Designing an antibody Fv against a bacterial MerR family regulator

The target, a DNA-binding transcriptional regulator: MATTRYCLVRYEEAGQYLRIEQVAEACGVHPELIDRFVRLGLIDPVDNESELLLFELDTVPLVRKIIRLRNDLGINYAGVGVVIDLLDRLDSLERRIEILEEQIAKLIALAST

The starting antibody: VH: QVQLVQSGAEVKKPGSSVKVSCKASGGSISYTPVSWVRQAPGQGLEWMGWIYPEEDTTNYAQKFQGRVIITADESSNTAYMELNSLKSEDTAVYYCAKREERYGSSGRYGSGIALAIWGQGTMVTVSS VL: DIVLTQTPLSLPVSLGDQASISCRSSQSLLSDRLRKRIHWYLQKPGQSPKLLIYKASKRASGVPDRFSGSGSGTDFTLKISRVEAEDLGVYFCSQPLYAFTYTFGAGTKLELK

Predicted complex (target, then binder):
């Protein structure tokens, strides 16, 4: 299956924002599935003045993650959404812990000298 | 534009069930989730669950899991919320609500997942 | 579990006053996507709730510009620059806990002195 090569070419040419068709093509799916993810709130279009559905570039890897989780875990899209939100929160907390641990280590080192 | 009209008030005995309807007009119930929210007298809002009819998908708040059944009949454009094993604490106004429908030629949803469209509410009174 | 704490629970005002209502999440909203899920509703006596502010700071259609929303992290604020009689009622903040679930604050009643 050659999906990765196809997606990389499309992604590099997209510019700052993507239209729904470009997201769908980059992910190898029909635009109706992308629209469904918007309707469900799994992905968010860019807030803009034009009434167009526009997406940031990082929407492509998010859509791919949604599809992988759906397929790999066999859970509905509401469950996929929960997993993604929990993973985002976990990553944020882990980064905060790393920062705090570095600050503590620096303070301990200063106190030893 | 989309309007949600709910069934009338009901008086129920403890241990019984209630089924509230929510009929949409000016748009289909199929393409965005329909949520159910209740409000006990003098209290705040409590989300109960939703149905996404296009995918035949439901999600229930943990407090109501096992007691609530949310369904939809796409042919009548109507969603239903059934609450079983009623207790006096279930006395409340029950609302259906939806996110803003896709409107205009662009297909953009302006309010995100916020509940922009609400039914008029259905008072359910549970008393002996 | 996420708890949304609104303060004050009751806010007596005179017409023309500024009003400020606070909503605090028990957990930090660490990503921009999660911060965009804070919403504000007004429920007037005998009526259904009406959406006022979505995505923390954006006014819903038909909402006067005297209403503004702001906040970050755990703390979010709704401000009314000049209270009018039609603004009286109960204000609720709301945040999804995970993937399309909703949590509501207890409400703040805006009432005349």

The site is mostly helical. VH sits over the target's R36, R39 and L40, while VL reaches its D85 and D88. Antibody residues always carry VH or VL, other residues are the target's, and numbering is sequential along each chain. All structures are computed, and each change in binding reflects how a prediction rates the variant's interface, with nothing measured.

What does VH E55->A / VH Y109->V, in CDR-H2 and CDR-H3, do to the starting design? Computed binding goes down. VH E55 has a salt bridge with R36, and VH Y109 rests against V38. The smaller replacements plausibly give up both, but the variant's placement is too uncertain to read its contacts. The starting design remains the running best.

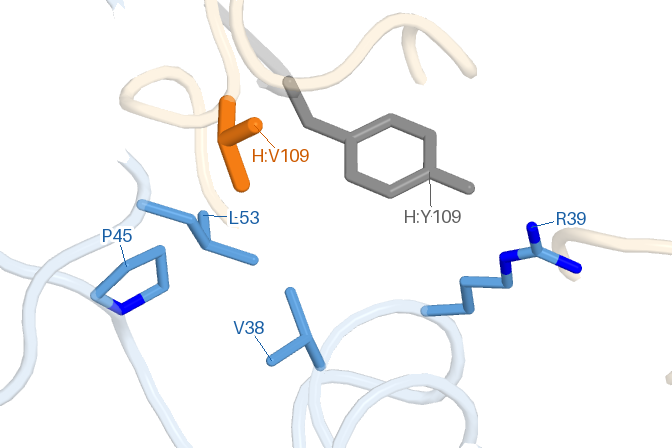
VH Y109->V near V38 and R39, with the old side chain gray, the new one orange and target residues blue. Dashes in these pictures mark polar contacts in a single prediction; some don't hold up in repeat predictions, and the text doesn't count them.

How does VL L30->I / VL R37->L, both in CDR-L1, compare? The prediction hardly moves. Either side chain at VL 30 only grazes S92. VL L37 gives up the arginine's salt bridge with D85, suggesting that this charge pair is dispensable. Neither replacement is kept.

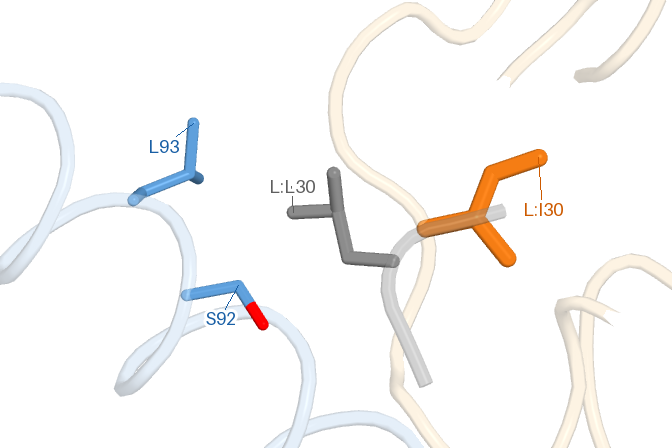
VL L30->I beside S92 and L93.

What follows from VH T57->D / VH R108->Y, in CDR-H2 and CDR-H3? The pair comes out ahead in the prediction. VH D57 keeps threonine's contact with N76 and adds a hydrogen bond to the Y77 backbone. VH Y108 trades arginine's bond to the N48 backbone for light contact around V38 and L53. A carboxylate suits a backbone NH, which may explain the gain, though the step does not separate the replacements. Both enter the running best.

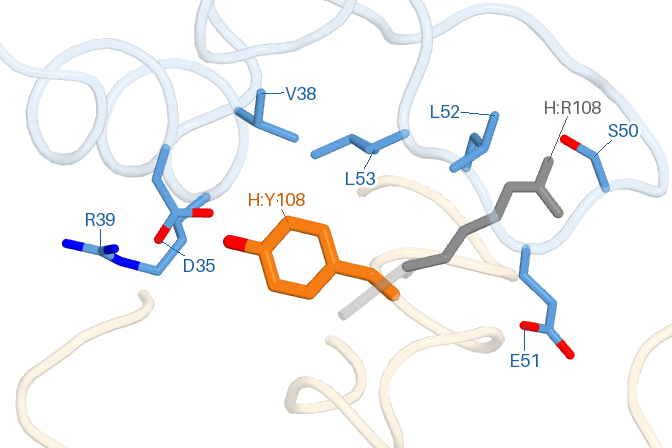
VH R108->Y with V38, R39, E51 and L53.

What happens with VH Y108->K alone? Computed binding stays about level. Lysine exchanges the ring's glancing contacts for a hydrogen bond to the S50 backbone and packing against E51. This position seems to accept quite different chemistry, and VH Y108 stays.

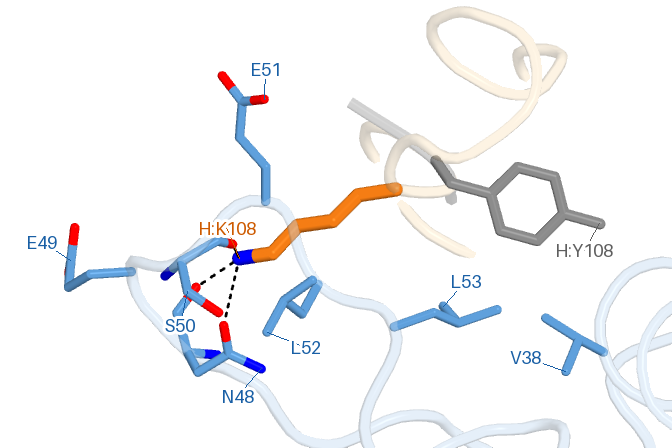
VH Y108->K near S50 and E51.

How does VH Y31->R fare in CDR-H1? It makes little predicted difference. Arginine keeps the packing and backbone hydrogen bond with R39 and adds salt bridges to E32 and D35. However, it puts a positive charge beside R39, and VH R102 loses its own bridge to D35, so the effects may cancel. VH Y31 is retained.

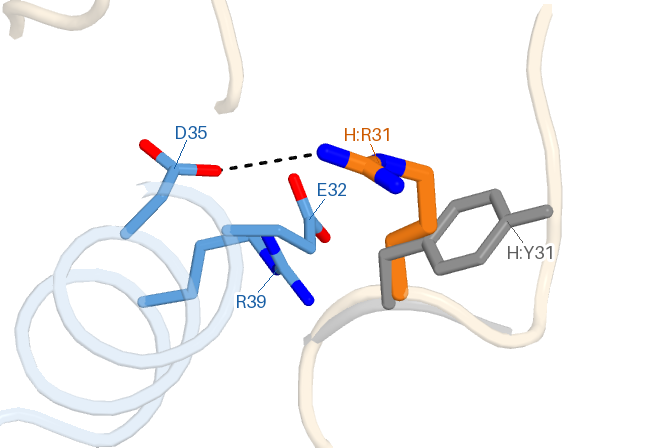
VH Y31->R with E32, D35 and R39.

What about VH R102->F / VL R37->N, in CDR-H3 and CDR-L1? This pair is predicted to diminish binding and is set aside. VH R102's salt bridge to D35 and VL R37's hydrogen bond to the G41 backbone disappear, and neither newcomer finds a lasting partner. Earlier steps lost that bridge or that arginine with little effect, so neither loss alone is a clear explanation.

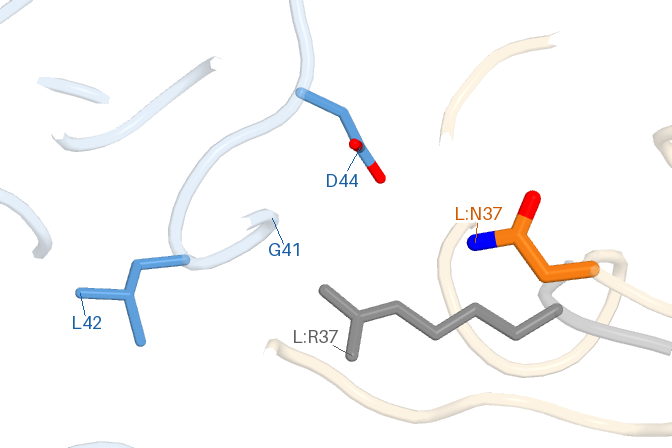
VL R37->N near G41, L42 and D44.

Where does VH R102->K / VH I113->Y, within CDR-H3, leave the design? It comes out far behind in the prediction. Lysine keeps the charge but not the bridge to D35. Tyrosine packs against G41 and bonds to its backbone, where isoleucine only brushes it, yet VH R99 loses its hydrogen bond to the V38 backbone. The larger ring may displace the loop. The running best is unchanged.

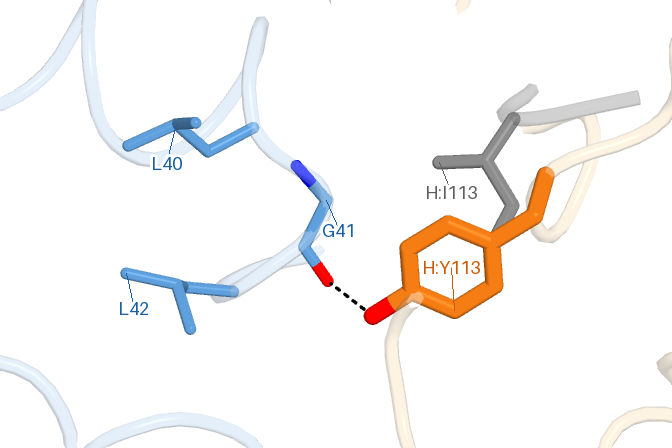
VH I113->Y beside L40, G41 and L42.

What comes of VH Y108->W / VH Y109->A, neighbors in the same loop? Predicted binding is much the same. Alanine abandons VH Y109's packing on V38 and R39, while tryptophan settles against V38 and L53, which VH Y108 only skims. One ring may be standing in for the other. Both tyrosines stay.

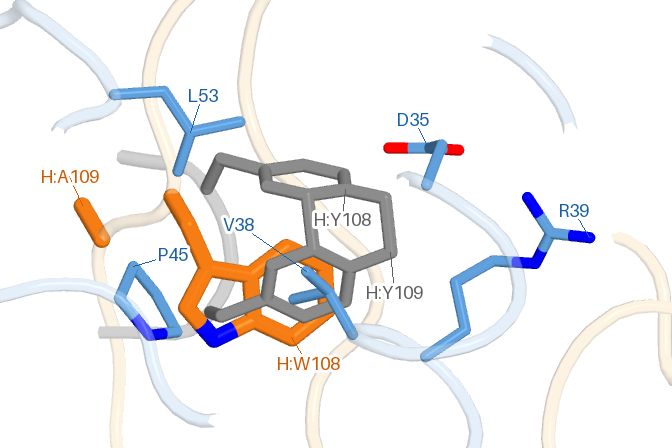
VH Y108->W / VH Y109->A around V38, R39 and L53.

How does the design respond to VH Y52->F / VL S28->I, in CDR-H2 and CDR-L1? Computed binding goes up. Phenylalanine still lies against R36 and L40, though it loses tyrosine's contact with Y77. Isoleucine packs on R96, where serine has no stable contact. Nonpolar groups can pack along an arginine's carbon chain, so either replacement could contribute. Both are carried forward.

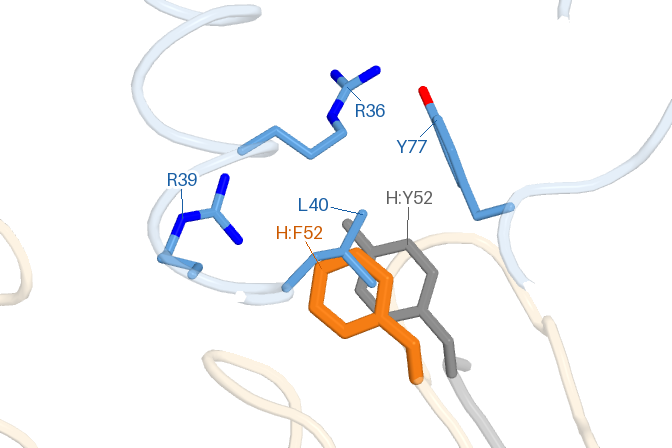
VH Y52->F with R36, L40 and Y77.

What is the effect of VL F100->L in CDR-L3? It is predicted to boost binding and joins the running best. Phenylalanine packs against L40, L42, Y77 and A78, whereas leucine just brushes L40. Those contacts do not explain the gain. Perhaps the smaller side chain lets VL settle differently, since VL L29 now reaches S92 and R96.

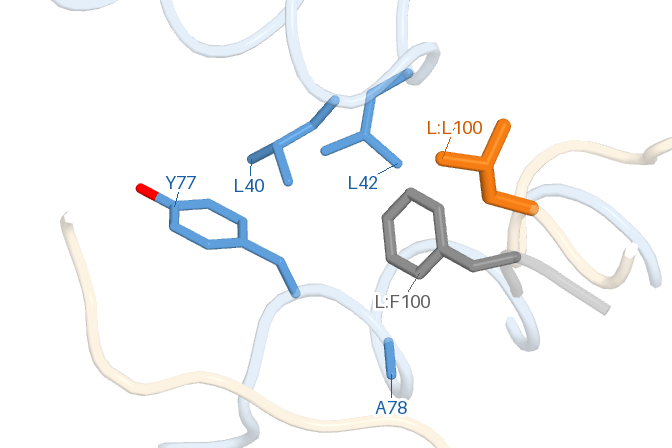
VL F100->L among L40, L42, Y77 and A78.

What does VH E55->D / VH R99->E, in CDR-H2 and CDR-H3, bring? Computed binding goes down sharply, and neither is kept. Aspartate preserves the salt bridge to R36 but loses glutamate's packing on R36 and Y77. VH E99 loses arginine's hydrogen bond to the V38 backbone and scarcely meets R39. A carboxylate cannot donate to a backbone carbonyl, making the charge reversal a plausible but unproven cause.

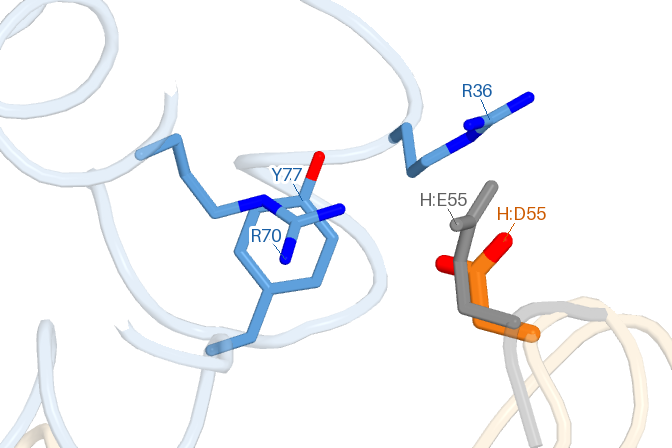
VH E55->D near R36, R70 and Y77.

How does VH E54->D / VL L97->D, in CDR-H2 and CDR-L3, turn out? The variant comes out behind in the prediction and is dropped. VH E54 bridges R36 and R39, but the shorter aspartate reaches only R39. VL D97 still touches D85, now setting acid against acid where leucine was neutral. Lost reach and repulsion could both matter.

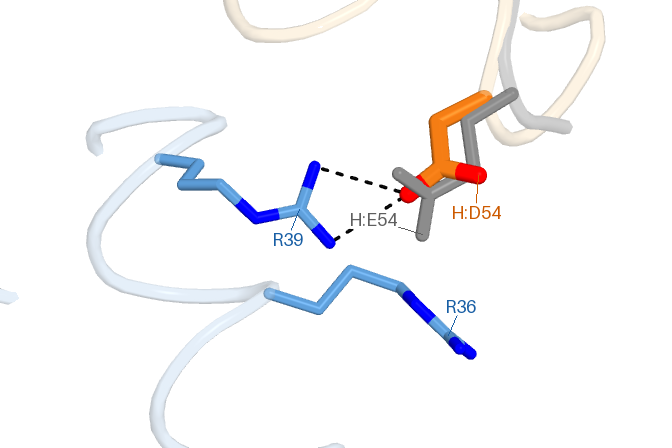
VH E54->D with R36 and R39.

What results from VH E55->S / VL L34->I, in CDR-H2 and CDR-L1? Computed binding holds roughly steady. Serine keeps contact with Y77 but loses the salt bridge to R36, and either residue at VL 34 only grazes D88. New packing of VH E54 on R36 and a bridge from VH D57 to R70 may compensate. The running best stands.

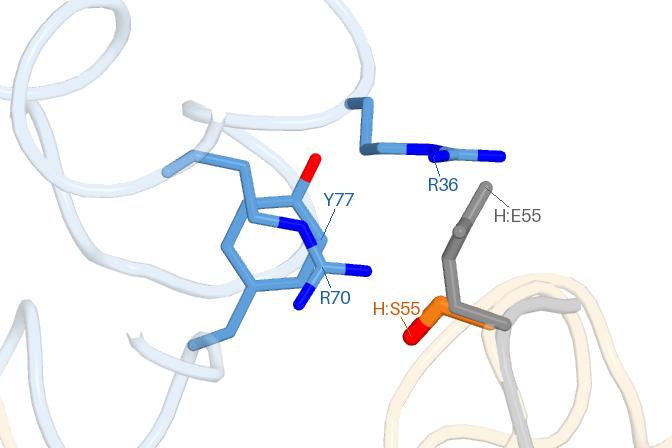
VH E55->S near R36, R70 and Y77.

And VH D57->R, in CDR-H2? This replacement is predicted to diminish binding. Arginine still touches Y77 but loses aspartate's hydrogen bonds to N76 and the Y77 backbone, and VH W50 loses contact with A78. The spot appears to suit a short hydrogen bond acceptor better than a long, positive donor. VH D57 stays.

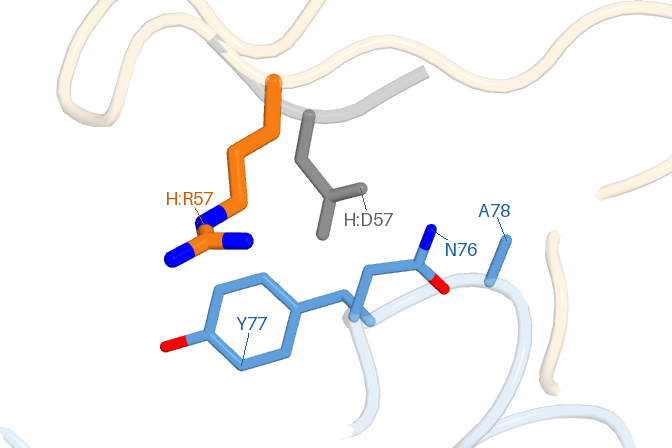
VH D57->R beside N76, Y77 and A78.

The best design overall carries VH Y52->F / VH T57->D / VH R108->Y / VL S28->I / VL F100->L. It comes out far ahead of the start in the prediction, with a confidently modelled interface.

Its sequence: VH: QVQLVQSGAEVKKPGSSVKVSCKASGGSISYTPVSWVRQAPGQGLEWMGWIFPEEDDTNYAQKFQGRVIITADESSNTAYMELNSLKSEDTAVYYCAKREERYGSSGYYGSGIALAIWGQGTMVTVSS VL: DIVLTQTPLSLPVSLGDQASISCRSSQILLSDRLRKRIHWYLQKPGQSPKLLIYKASKRASGVPDRFSGSGSGTDFTLKISRVEAEDLGVYFCSQPLYALTYTFGAGTKLELK

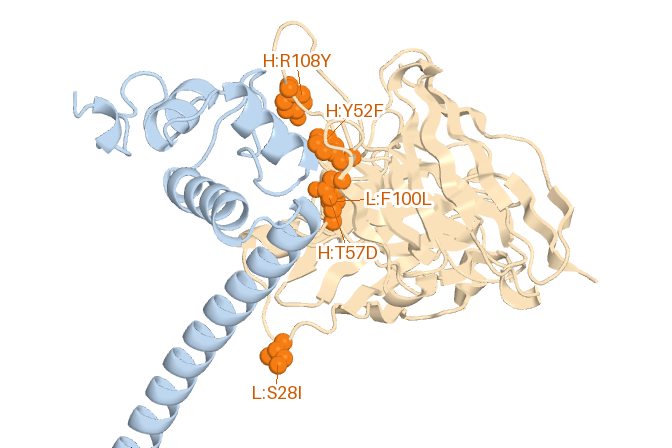
The whole final complex, with the target pale blue, the binder pale orange and side chains that differ from the start as orange spheres.

Against this target, the predictions favor an aromatic ring at VH 52 over R36 and L40, a glutamate at VH 54 long enough to bridge R36 and R39, and an aspartate at VH 57 bonding to N76 and Y77. They also favor arginine at VH 99, whose bond to the V38 backbone is lost in both of the largest drops, and a ring at VH 108 or VH 109 to cover V38 and L53.

In VL, they favor nonpolar side chains at VL 28 and VL 29 along the helix bearing S92, L93 and R96, with VL L97, VL Y98 and VL A99 packed around G81 and D85. At VL 100, leucine is preferred to phenylalanine.

The clearest thing to avoid is arginine at VH 57. Acids at VH 99 or VL 97, a shorter acid at VH 54, replacing VH R102 and tyrosine at VH 113 are also suspect, though each appears only in paired replacements. Extra salt bridges or contacts do not by themselves raise computed binding.